Side-chain swaps in a minibinder against a TlpA family disulfide reductase

The target was a TlpA family protein disulfide reductase from Thermoleophilia, a relative of thioredoxin.

Target sequence, which may be one domain of the protein: MQRSTFALILIAGSLALAACGDDPTLDQGARAQPAPAASAPGDERIDDPALRRLRQRGNRLLDGGAEAFEAELAGLRGTPIVVNQWASWCPPCRAEFPIFQRLAERYAGRVAFLGVDMQDDREAALAFMSELATPYPHYFDEDASISRLFGGGRVSPTTGFYDARGKLVFSHLGAYADDAQLEAEIRRYALR

Starting sequence of the 89-residue minibinder: QDYKKYPYYQNLPKDPDALLERFIDFLKENYPKASPEVVEIARKAFEEYKKTGSKKGFGKLALALAKLGPDAYGYYSYAHFYIAPDLFQ

Modelled complex:
């Protein structure tokens, strides 16, 4: 009677599919990601292929350190870039994040936004990103080596501005108080 | 809001151990059921920072405080990141 053998195989297959939840620390650890944002209607309206790919990647926590970050900057050549260093333990970072959420949407076709999560716990970073989702990815910067590339690592938050040639042209130390302050610096340093 | 006018934020110690003990007193007074677990997380975060300079443990603390409610996280955050920046920079 082979029905019991097929049932055991199907049960084992079902258990294997359910086993992805057996270790919640591994699910929240090195490979876990925030829930992906739903595709936004504006994706089709972005003409620049690099900016479209960046938006399609969305709210993700990326590895690879300074080498991966510099490769990202190189791939965005031709587009000005705003890089925001934050951490889940950083209250002024939380306070300003809605400004970055709004301005990243407003400038989605013109300016690349990237986050850098400095000296943080990965689980705490994922919780922060789930609460305050962005239309752009973030690099996990455990040792602050990425943050130091654009003047971060000492003050949180710090925001770096790269021109379209990939040159860092300004670093803002500390939080923005409102949309107008960030927008003025985008216009002055990124869109020059 | 000017948080400097509230009693907790006045005369905050610059010594990390004294600042930690003042925060632990706040937790015990306002969150007595949750305080033993969160106190342990806080002590480990401060110890790691003192030994290594790593702020990573404060991420775990922030997550634990956020689960208690926004007031717990807000109180900790203003006192430790804005008023005593040398501890966290």
């Amino acid at each position: 009677m082979q029905r019991s053998t097929f049932a055991l195989i199907l049960i084992a297959g079902s258990l294997a599919l359910a086993a992805c939840g057996d270790d919640p620390t591994l699910d929240q650890g090195a490979r876990a990601q925030p829930a992906p944002a739903a595709s936004a209607p504006g994706d089709e309206r972005i003409d620049d292929p690099a900016l479209r790919r960046l938006r399609q990647r969305g709210n993700r926590l990326l590895d690879g350190g300074a080498e991966a970050f510099e490769a990202e900057l190189a791939g965005l050549r031709g587009t000005p870039i705003v890089v925001n260093q934050w951490a889940s333990w950083c209250p002024p970072c939380r306070a300003e994040f809605p400004i970055f959420q709004r301005l990243a949407e407003r400038y989605a076709g013109r300016v690349a936004f990237l986050g850098v999560d400095m000296q943080d716990d990965r689980e705490a970073a994922l919780a922060f990103m789930s609460e305050l989702a962005t239309p752009y990815p973030h690099y996990f910067d455990e040792d602050a080596s990425i943050s130091r590339l654009f003047g971060g690592g000492r003050v949180s938050p710090t925001t770096g501005f790269y021109d379209a040639r990939g040159k860092l042209v300004f670093s803002h130390l500390g939080a923005y108080a409102d949309d107008a302050q960030l927008e003025a610096e985008i216009r002055r340093y990124a869109l020059r | 809001q000017d948080y400097k006018k509230y009693p907790y934020y006045q005369n905050l110690p610059k010594d990390p151990d004294a600042l930690l003990e003042r925060f632990i007193d706040f937790l015990k007074e306002n969150y007595p059921k949750a305080s033993p677990e969160v106190v342990e997380i806080a002590r480990k975060a401060f110890e790691e920072y003192k030994k290594t300079g790593s702020k990573k443990g404060f991420g775990k603390l922030a997550l634990a405080l956020a689960k208690l409610g926004p007031d717990a996280y807000g109180y900790y955050s203003y006192a430790h990141f804005y008023i005593a920046p040398d501890l966290f920079q």

The site on the target had two parts. One was a largely nonpolar stretch of S88, W89, C90, P91 and P92, with the basic R94 beside it. The other was an acidic patch including D120, D121, E123, E131 and E142, interrupted by the small side chains of A124 and A127. Helix 3 of the starting binder spanned W89 and the acidic patch, while helix 4 covered the nonpolar stretch and R94.

All structures and outcomes here were computed, and none was tested by experiment. Each mutant was made from, and compared with, the best design so far, called the parent sequence.

1. The predicted effect of swapping L to E at position 63 was weaker binding. In helix 3 of the binder, L63 had rested against the target's E123 and A124, and the mutant could not be placed reliably on the target. In this parent sequence, trading a nonpolar contact for a negative charge near E123 probably cost more than it returned.

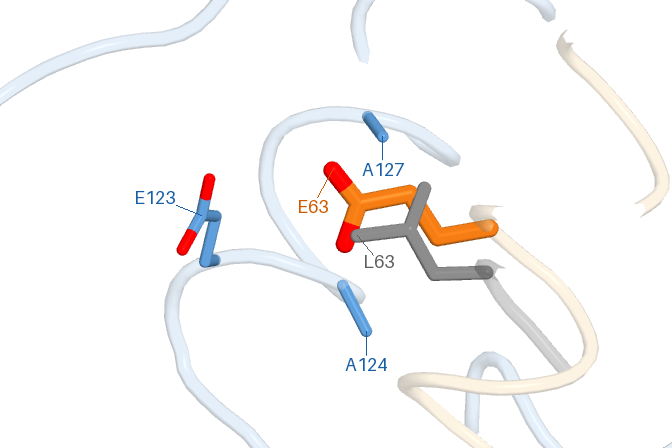
The L to E swap at position 63 near target E123, A124 and A127, with the old side chain gray, the new one orange and target residues blue. Here and below, any dashes link polar atoms that lie close in one sampled model; a bond that most other predictions lack is treated as absent in the text.

2. The swap of K to N at position 56 was predicted to be unfavorable for binding. K56, in helix 3, had lain against the target's D120 and D121 and formed a salt bridge with E142. The mutant's binding position was uncertain, but asparagine, being shorter and uncharged, presumably could not complement these acidic residues as lysine had.

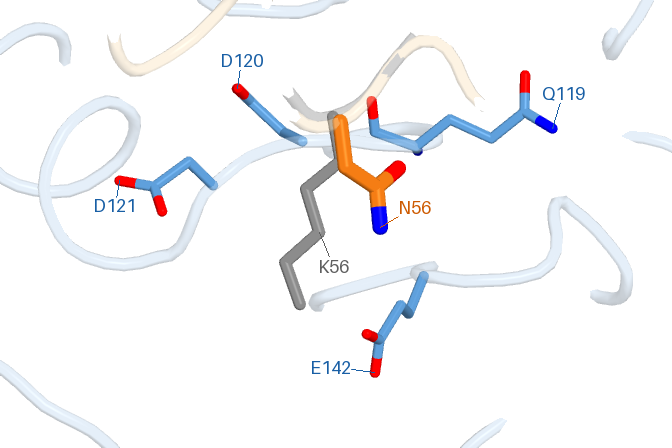
The K to N swap at position 56, laid onto the parent's pose, with target Q119, D120, D121 and E142.

3. For F to I at position 58, the takeaway was that predicted binding deteriorated. F58 in helix 3 had leaned on the target's W89, and no dependable complex emerged without it. Isoleucine is also hydrophobic, which suggested that the size or flat shape of the ring mattered, either against the tryptophan or within the binder.

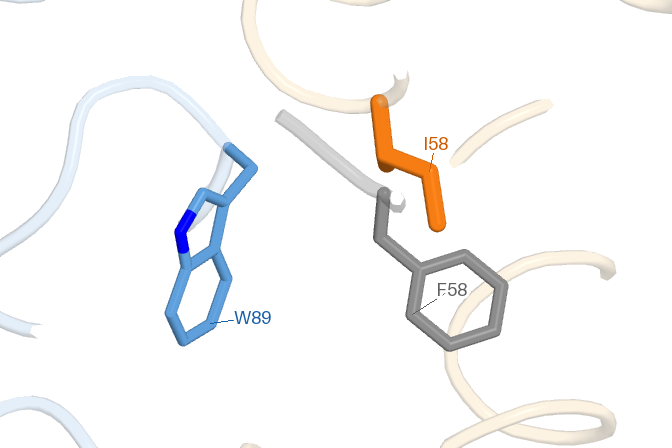
The F to I swap at position 58, with target W89.

4. This mutant changed K to E at position 55. It was predicted to hurt binding to the target. K55 in helix 3 had lain against the target's W89, as lysines often do along aromatic rings. The mutant had no well-defined placement, and reversing the charge may have made the helix a poorer match for the nearby acidic patch.

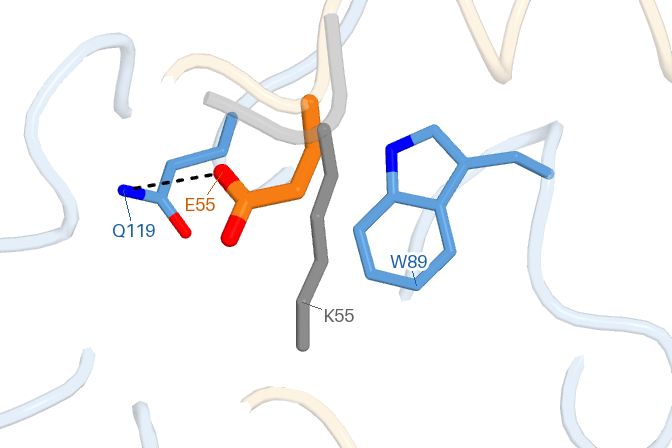
The K to E swap at position 55, with target W89 and Q119.

5. The expected effect of F to D at position 58 was much weaker binding. The swap removed the ring that had met the target's W89 and left the complex uncertain. Aspartate fared worse than isoleucine had, plausibly because it gave up hydrophobic character as well as shape and put a charge in nonpolar surroundings.

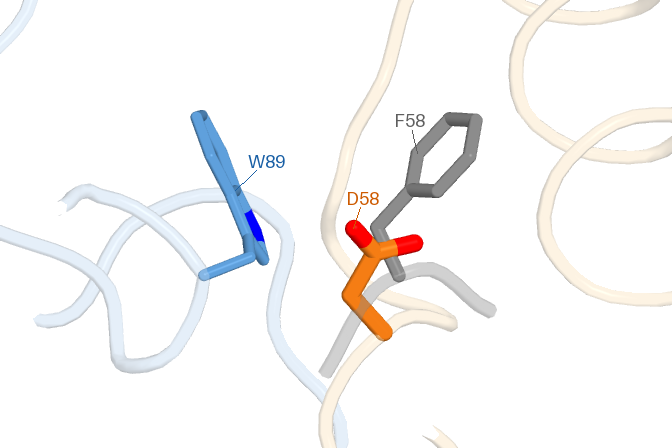
The F to D swap at position 58, laid onto the parent's pose, with target W89.

6. Together, G to R at position 59 and F to W at position 88 were computed to be strongly unfavorable for binding. G59 in helix 3 had grazed the target's S88, W89, D120, D121 and A124, while F88, in a binder loop, had just reached W89. No convincing arrangement was found for the mutant. A glycine so closely surrounded probably left no room for arginine, although the two swaps were not tested separately.

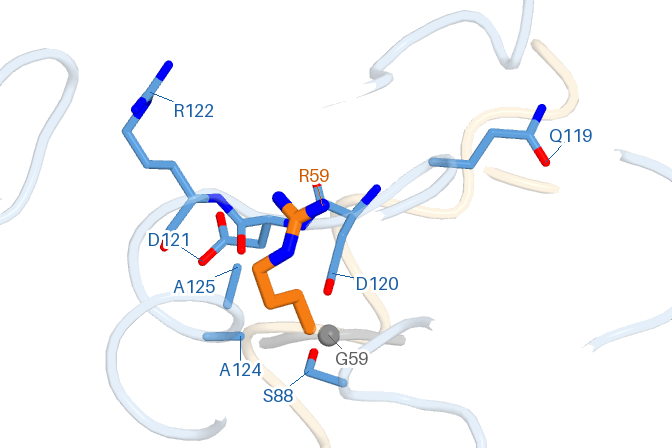
The G to R swap at position 59, laid onto the parent's pose, with target residues including S88, D120, D121 and A124.

7. With Y to I at position 73, modelled binding deteriorated. Y73 in helix 4 had hydrogen-bonded to the backbone of the target's S88 and to R94, and had also packed against that arginine. Isoleucine offers neither a hydroxyl nor a ring, which may explain why the mutant found no clear seat on the target.

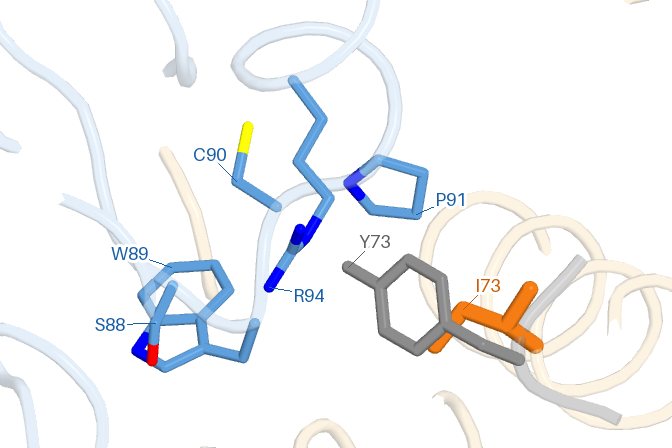
The Y to I swap at position 73, laid onto the parent's pose, with target S88, W89, C90, P91 and R94.

8. This mutant combined G to L at position 59 with A to Y at position 62. The pair was predicted to hurt binding severely. Both original residues, in helix 3, had brushed the target's S88 and W89, and the mutant could not be positioned with confidence. The added bulk probably held the helix off the surface, though either swap or both could have been responsible.

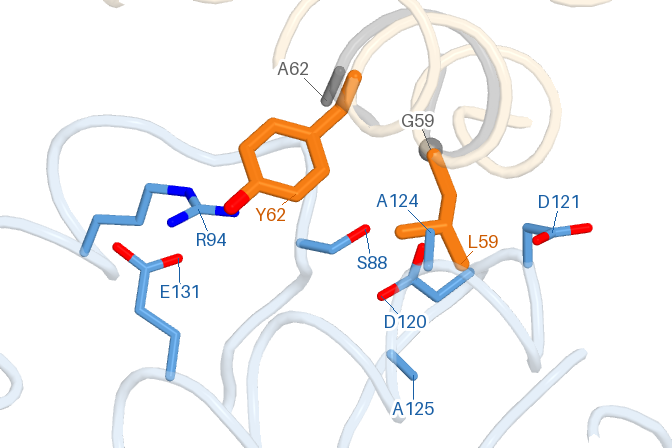
The G to L swap at position 59 and A to Y swap at position 62, laid onto the parent's pose, with target residues including S88, R94, D121 and A124.

9. The predicted effect of A to K at position 66 with I to L at position 83 was stronger binding. A66 in helix 3 had made no lasting contact, whereas K66 packed against the target's R94 despite their like charges. Position 83, in helix 4, had no steady contact before or after. The binder shifted, and its F81 gained a contact with the target's P92. The extra packing may have outweighed the repulsion, but neither swap could be credited alone. Both were carried into the parent sequence.

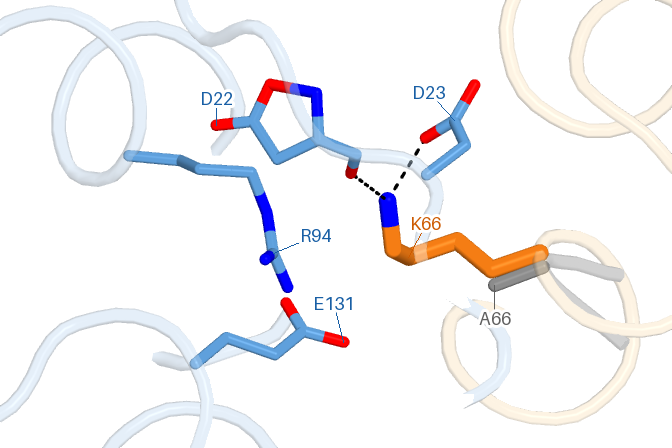
The A to K swap at position 66, with the old binder laid onto the new pose, near target D22, D23, R94 and E131.

10. In the new parent sequence, L to E at position 63 was predicted to be strongly unfavorable for binding. Here L63 had rested on the target's A124, and the mutant again lacked a trustworthy placement. A carboxylate is a poor partner for an alanine methyl group, and it apparently found no compensation in this background.

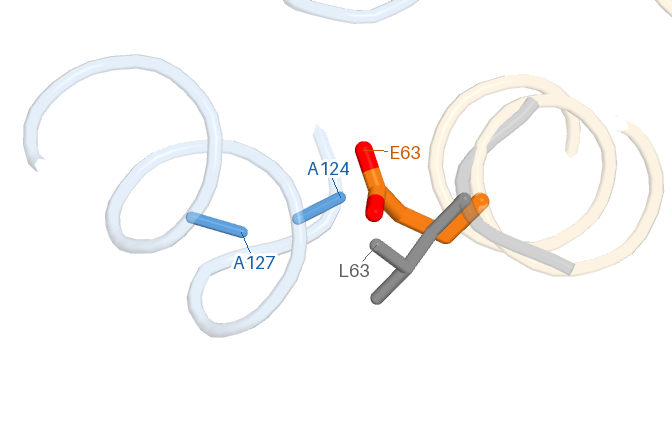
The L to E swap at position 63, with target A124 and A127.

11. For E to Q at position 29, the takeaway was that predicted binding held steady. Neither side chain, in helix 1, kept in contact with the target. The binder moved and its K55 gained a backbone hydrogen bond with the target's W89, but this brought no evident advantage, and the swap was not kept.

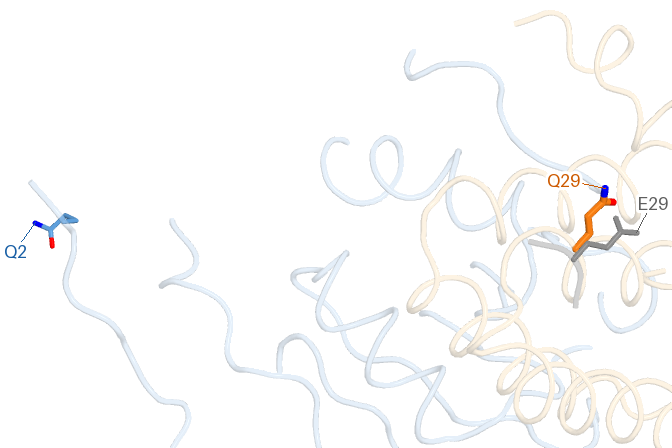
The E to Q swap at position 29, with target Q2.

12. This mutant changed F to L at position 46. It was predicted to help binding to the target. Position 46, in helix 2, made no persistent target contact before or after the swap, so although the pose shifted, the contacts did not explain the gain. Leucine may have suited the binder's own packing better. The mutant became the parent sequence.

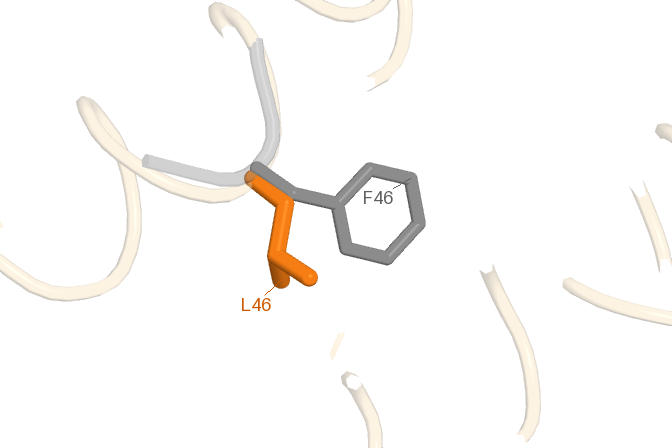
The F to L swap at position 46, with the old binder laid onto the new pose.

13. The expected effect of G to A at position 59 with P to L at position 85 was much weaker binding. G59 had still skimmed the target from S88 and W89 across to the acidic patch, while P85, in a binder loop, had no regular partner. The mutant's pose was unresolved. Every replacement of G59 had now accompanied a large loss, suggesting that even a methyl group was too much. Each had come with a second swap, however, and here losing proline might have loosened the loop.

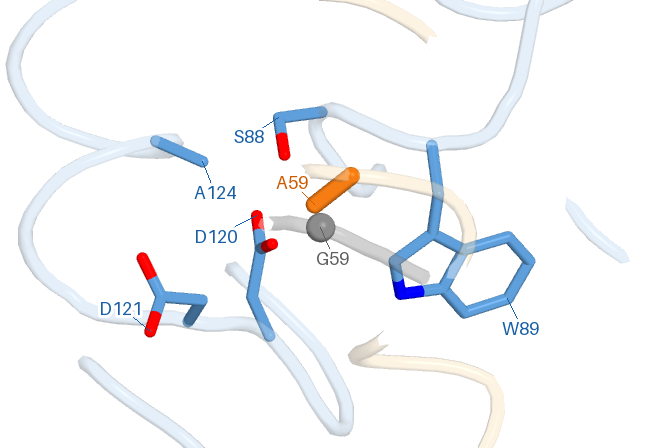
The G to A swap at position 59, with target S88, W89, D120, D121 and A124.

14. The swap of H to F at position 80 was computed to be favorable for binding. Neither residue steadily engaged the target, but the binder shifted, and Y76, one turn away in helix 4, came to rest on the target's P91. The more hydrophobic ring may have acted indirectly by settling that helix. The swap joined the parent sequence.

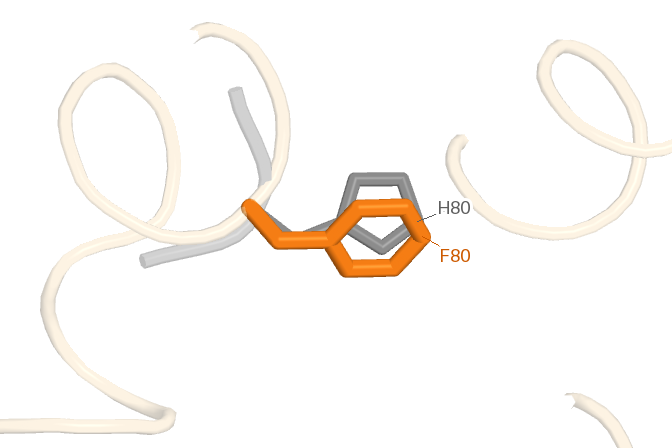
The H to F swap at position 80.

15. With L to E at position 63 in this parent sequence, modelled binding held steady. L63 had contacted the target's E123, A124 and A127. In a shifted pose, E63 lay against A124, A127 and F128 and formed a salt bridge with R94, but also approached the like-charged E131. The binder's K55 gained a hydrogen bond to the target's Q119, while K56 lost its backbone hydrogen bond to Q119 and gained packing with D121 and E142. The binder's F58 parted from W89. The salt bridge may have supplied the compensation missing in earlier backgrounds, but with no net gain, leucine was retained.

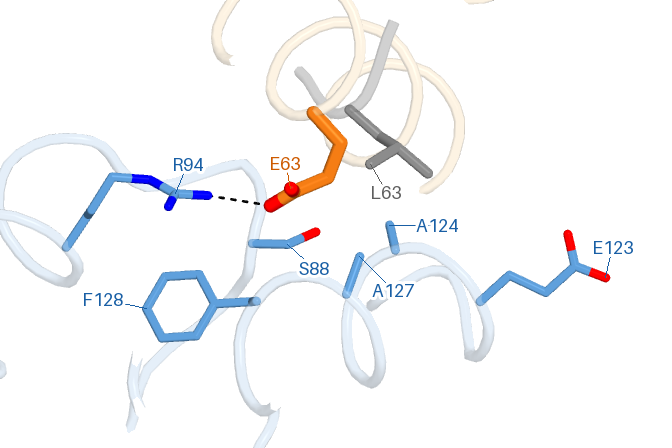
The L to E swap at position 63, with target S88, R94, E123, A124, A127 and F128.

16. This mutant changed Y to I at position 49. It was predicted to help binding to the target. Neither residue, in helix 2, held a contact with the target, so the effect was presumably indirect. As the binder shifted, its K55 gained a hydrogen bond to the target's Q119. Its K56 exchanged a backbone hydrogen bond with Q119 and packing with D120 for packing with D121 and E142, and its F58 left W89. Much the same rearrangement had brought no benefit in mutant 15, so it did not fully explain the result. The swap was carried forward.

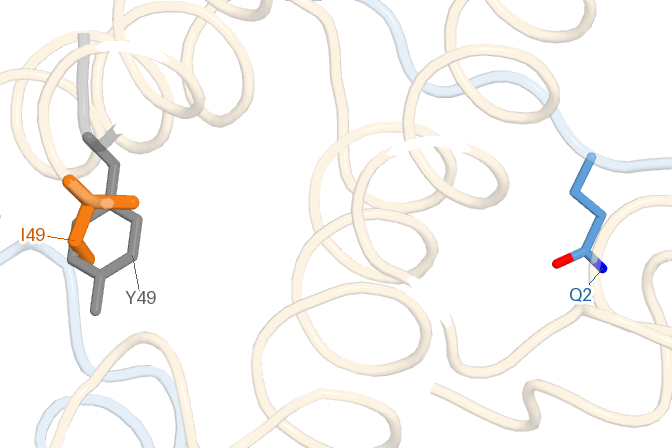
The Y to I swap at position 49, with target Q2.

17. The computed effect of E to W at position 29 was weaker binding. Tryptophan, like glutamate, made no stable contact from helix 1. The pose shifted and the binder's K56 regained its contact with the target's D120, which did not account for the loss. Since glutamine had been tolerated earlier, the large nonpolar ring was a likelier cause than the missing charge. The parent sequence stayed as it was.

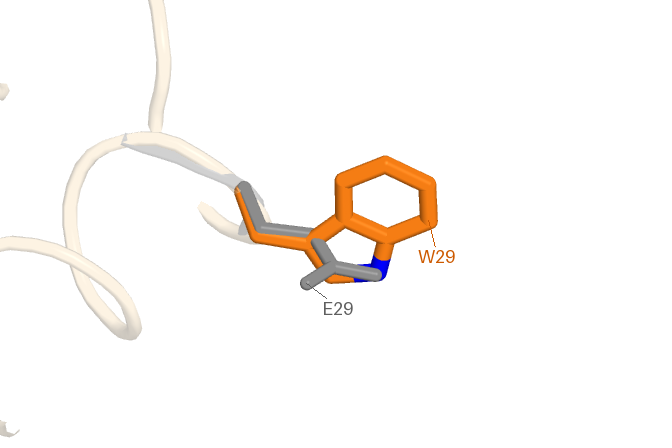
The E to W swap at position 29, with the old binder laid onto the new pose.

The best design was mutant 16, which had a confidently modelled interface and was predicted to bind far better than the start. It carried F to L at position 46, Y to I at 49, A to K at 66, H to F at 80 and I to L at 83.

Final sequence: QDYKKYPYYQNLPKDPDALLERFIDFLKENYPKASPEVVEIARKALEEIKKTGSKKGFGKLALALKKLGPDAYGYYSYAFFYLAPDLFQ

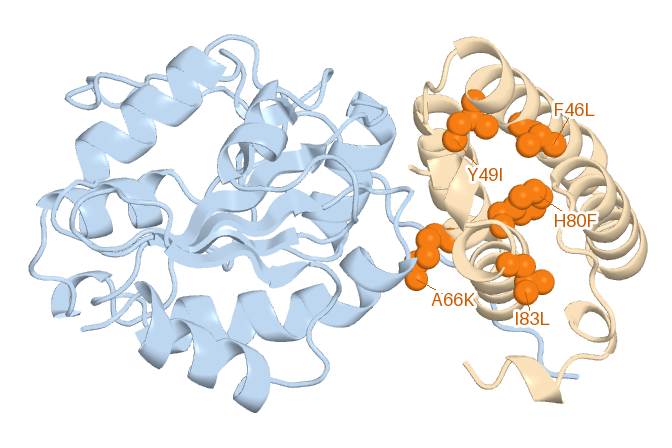
The whole final complex, with the target pale blue, the binder pale orange and the side chains that differ from the start as orange spheres.

Over the target's nonpolar stretch, the predictions favored a largely aromatic binder surface. In the final design, Y73 lay on the target's P91 and R94, Y76 and S77 on P91, F81 across W89 to P92, and F88 on W89. Y76 also hydrogen-bonded to the W89 backbone. Of these binder positions, only 73 was changed alone, and tyrosine was preferred to isoleucine.

Toward the acidic patch, the predictions favored a lysine-rich helix 3. The binder's K56, K60 and K66 formed salt bridges with the target's E142, D121 and E131, respectively, while its K55 packed against W89 and hydrogen-bonded to Q119. Leucine at position 63 suited the target's A124 and A127, and glutamate there was neutral at best.

The predictions argued against removing or reversing the positive charge at positions 55 and 56, as tried with E55 and N56, and against tryptophan at position 29. They favored keeping the ring at position 58, even though its contact with W89 did not persist. Glycine at 59 and a small residue at 62 appeared safest, on the evidence of paired swaps only. Away from the interface, the predictions favored the hydrophobic L46, I49 and F80, probably for the way these positioned the helices that met the target.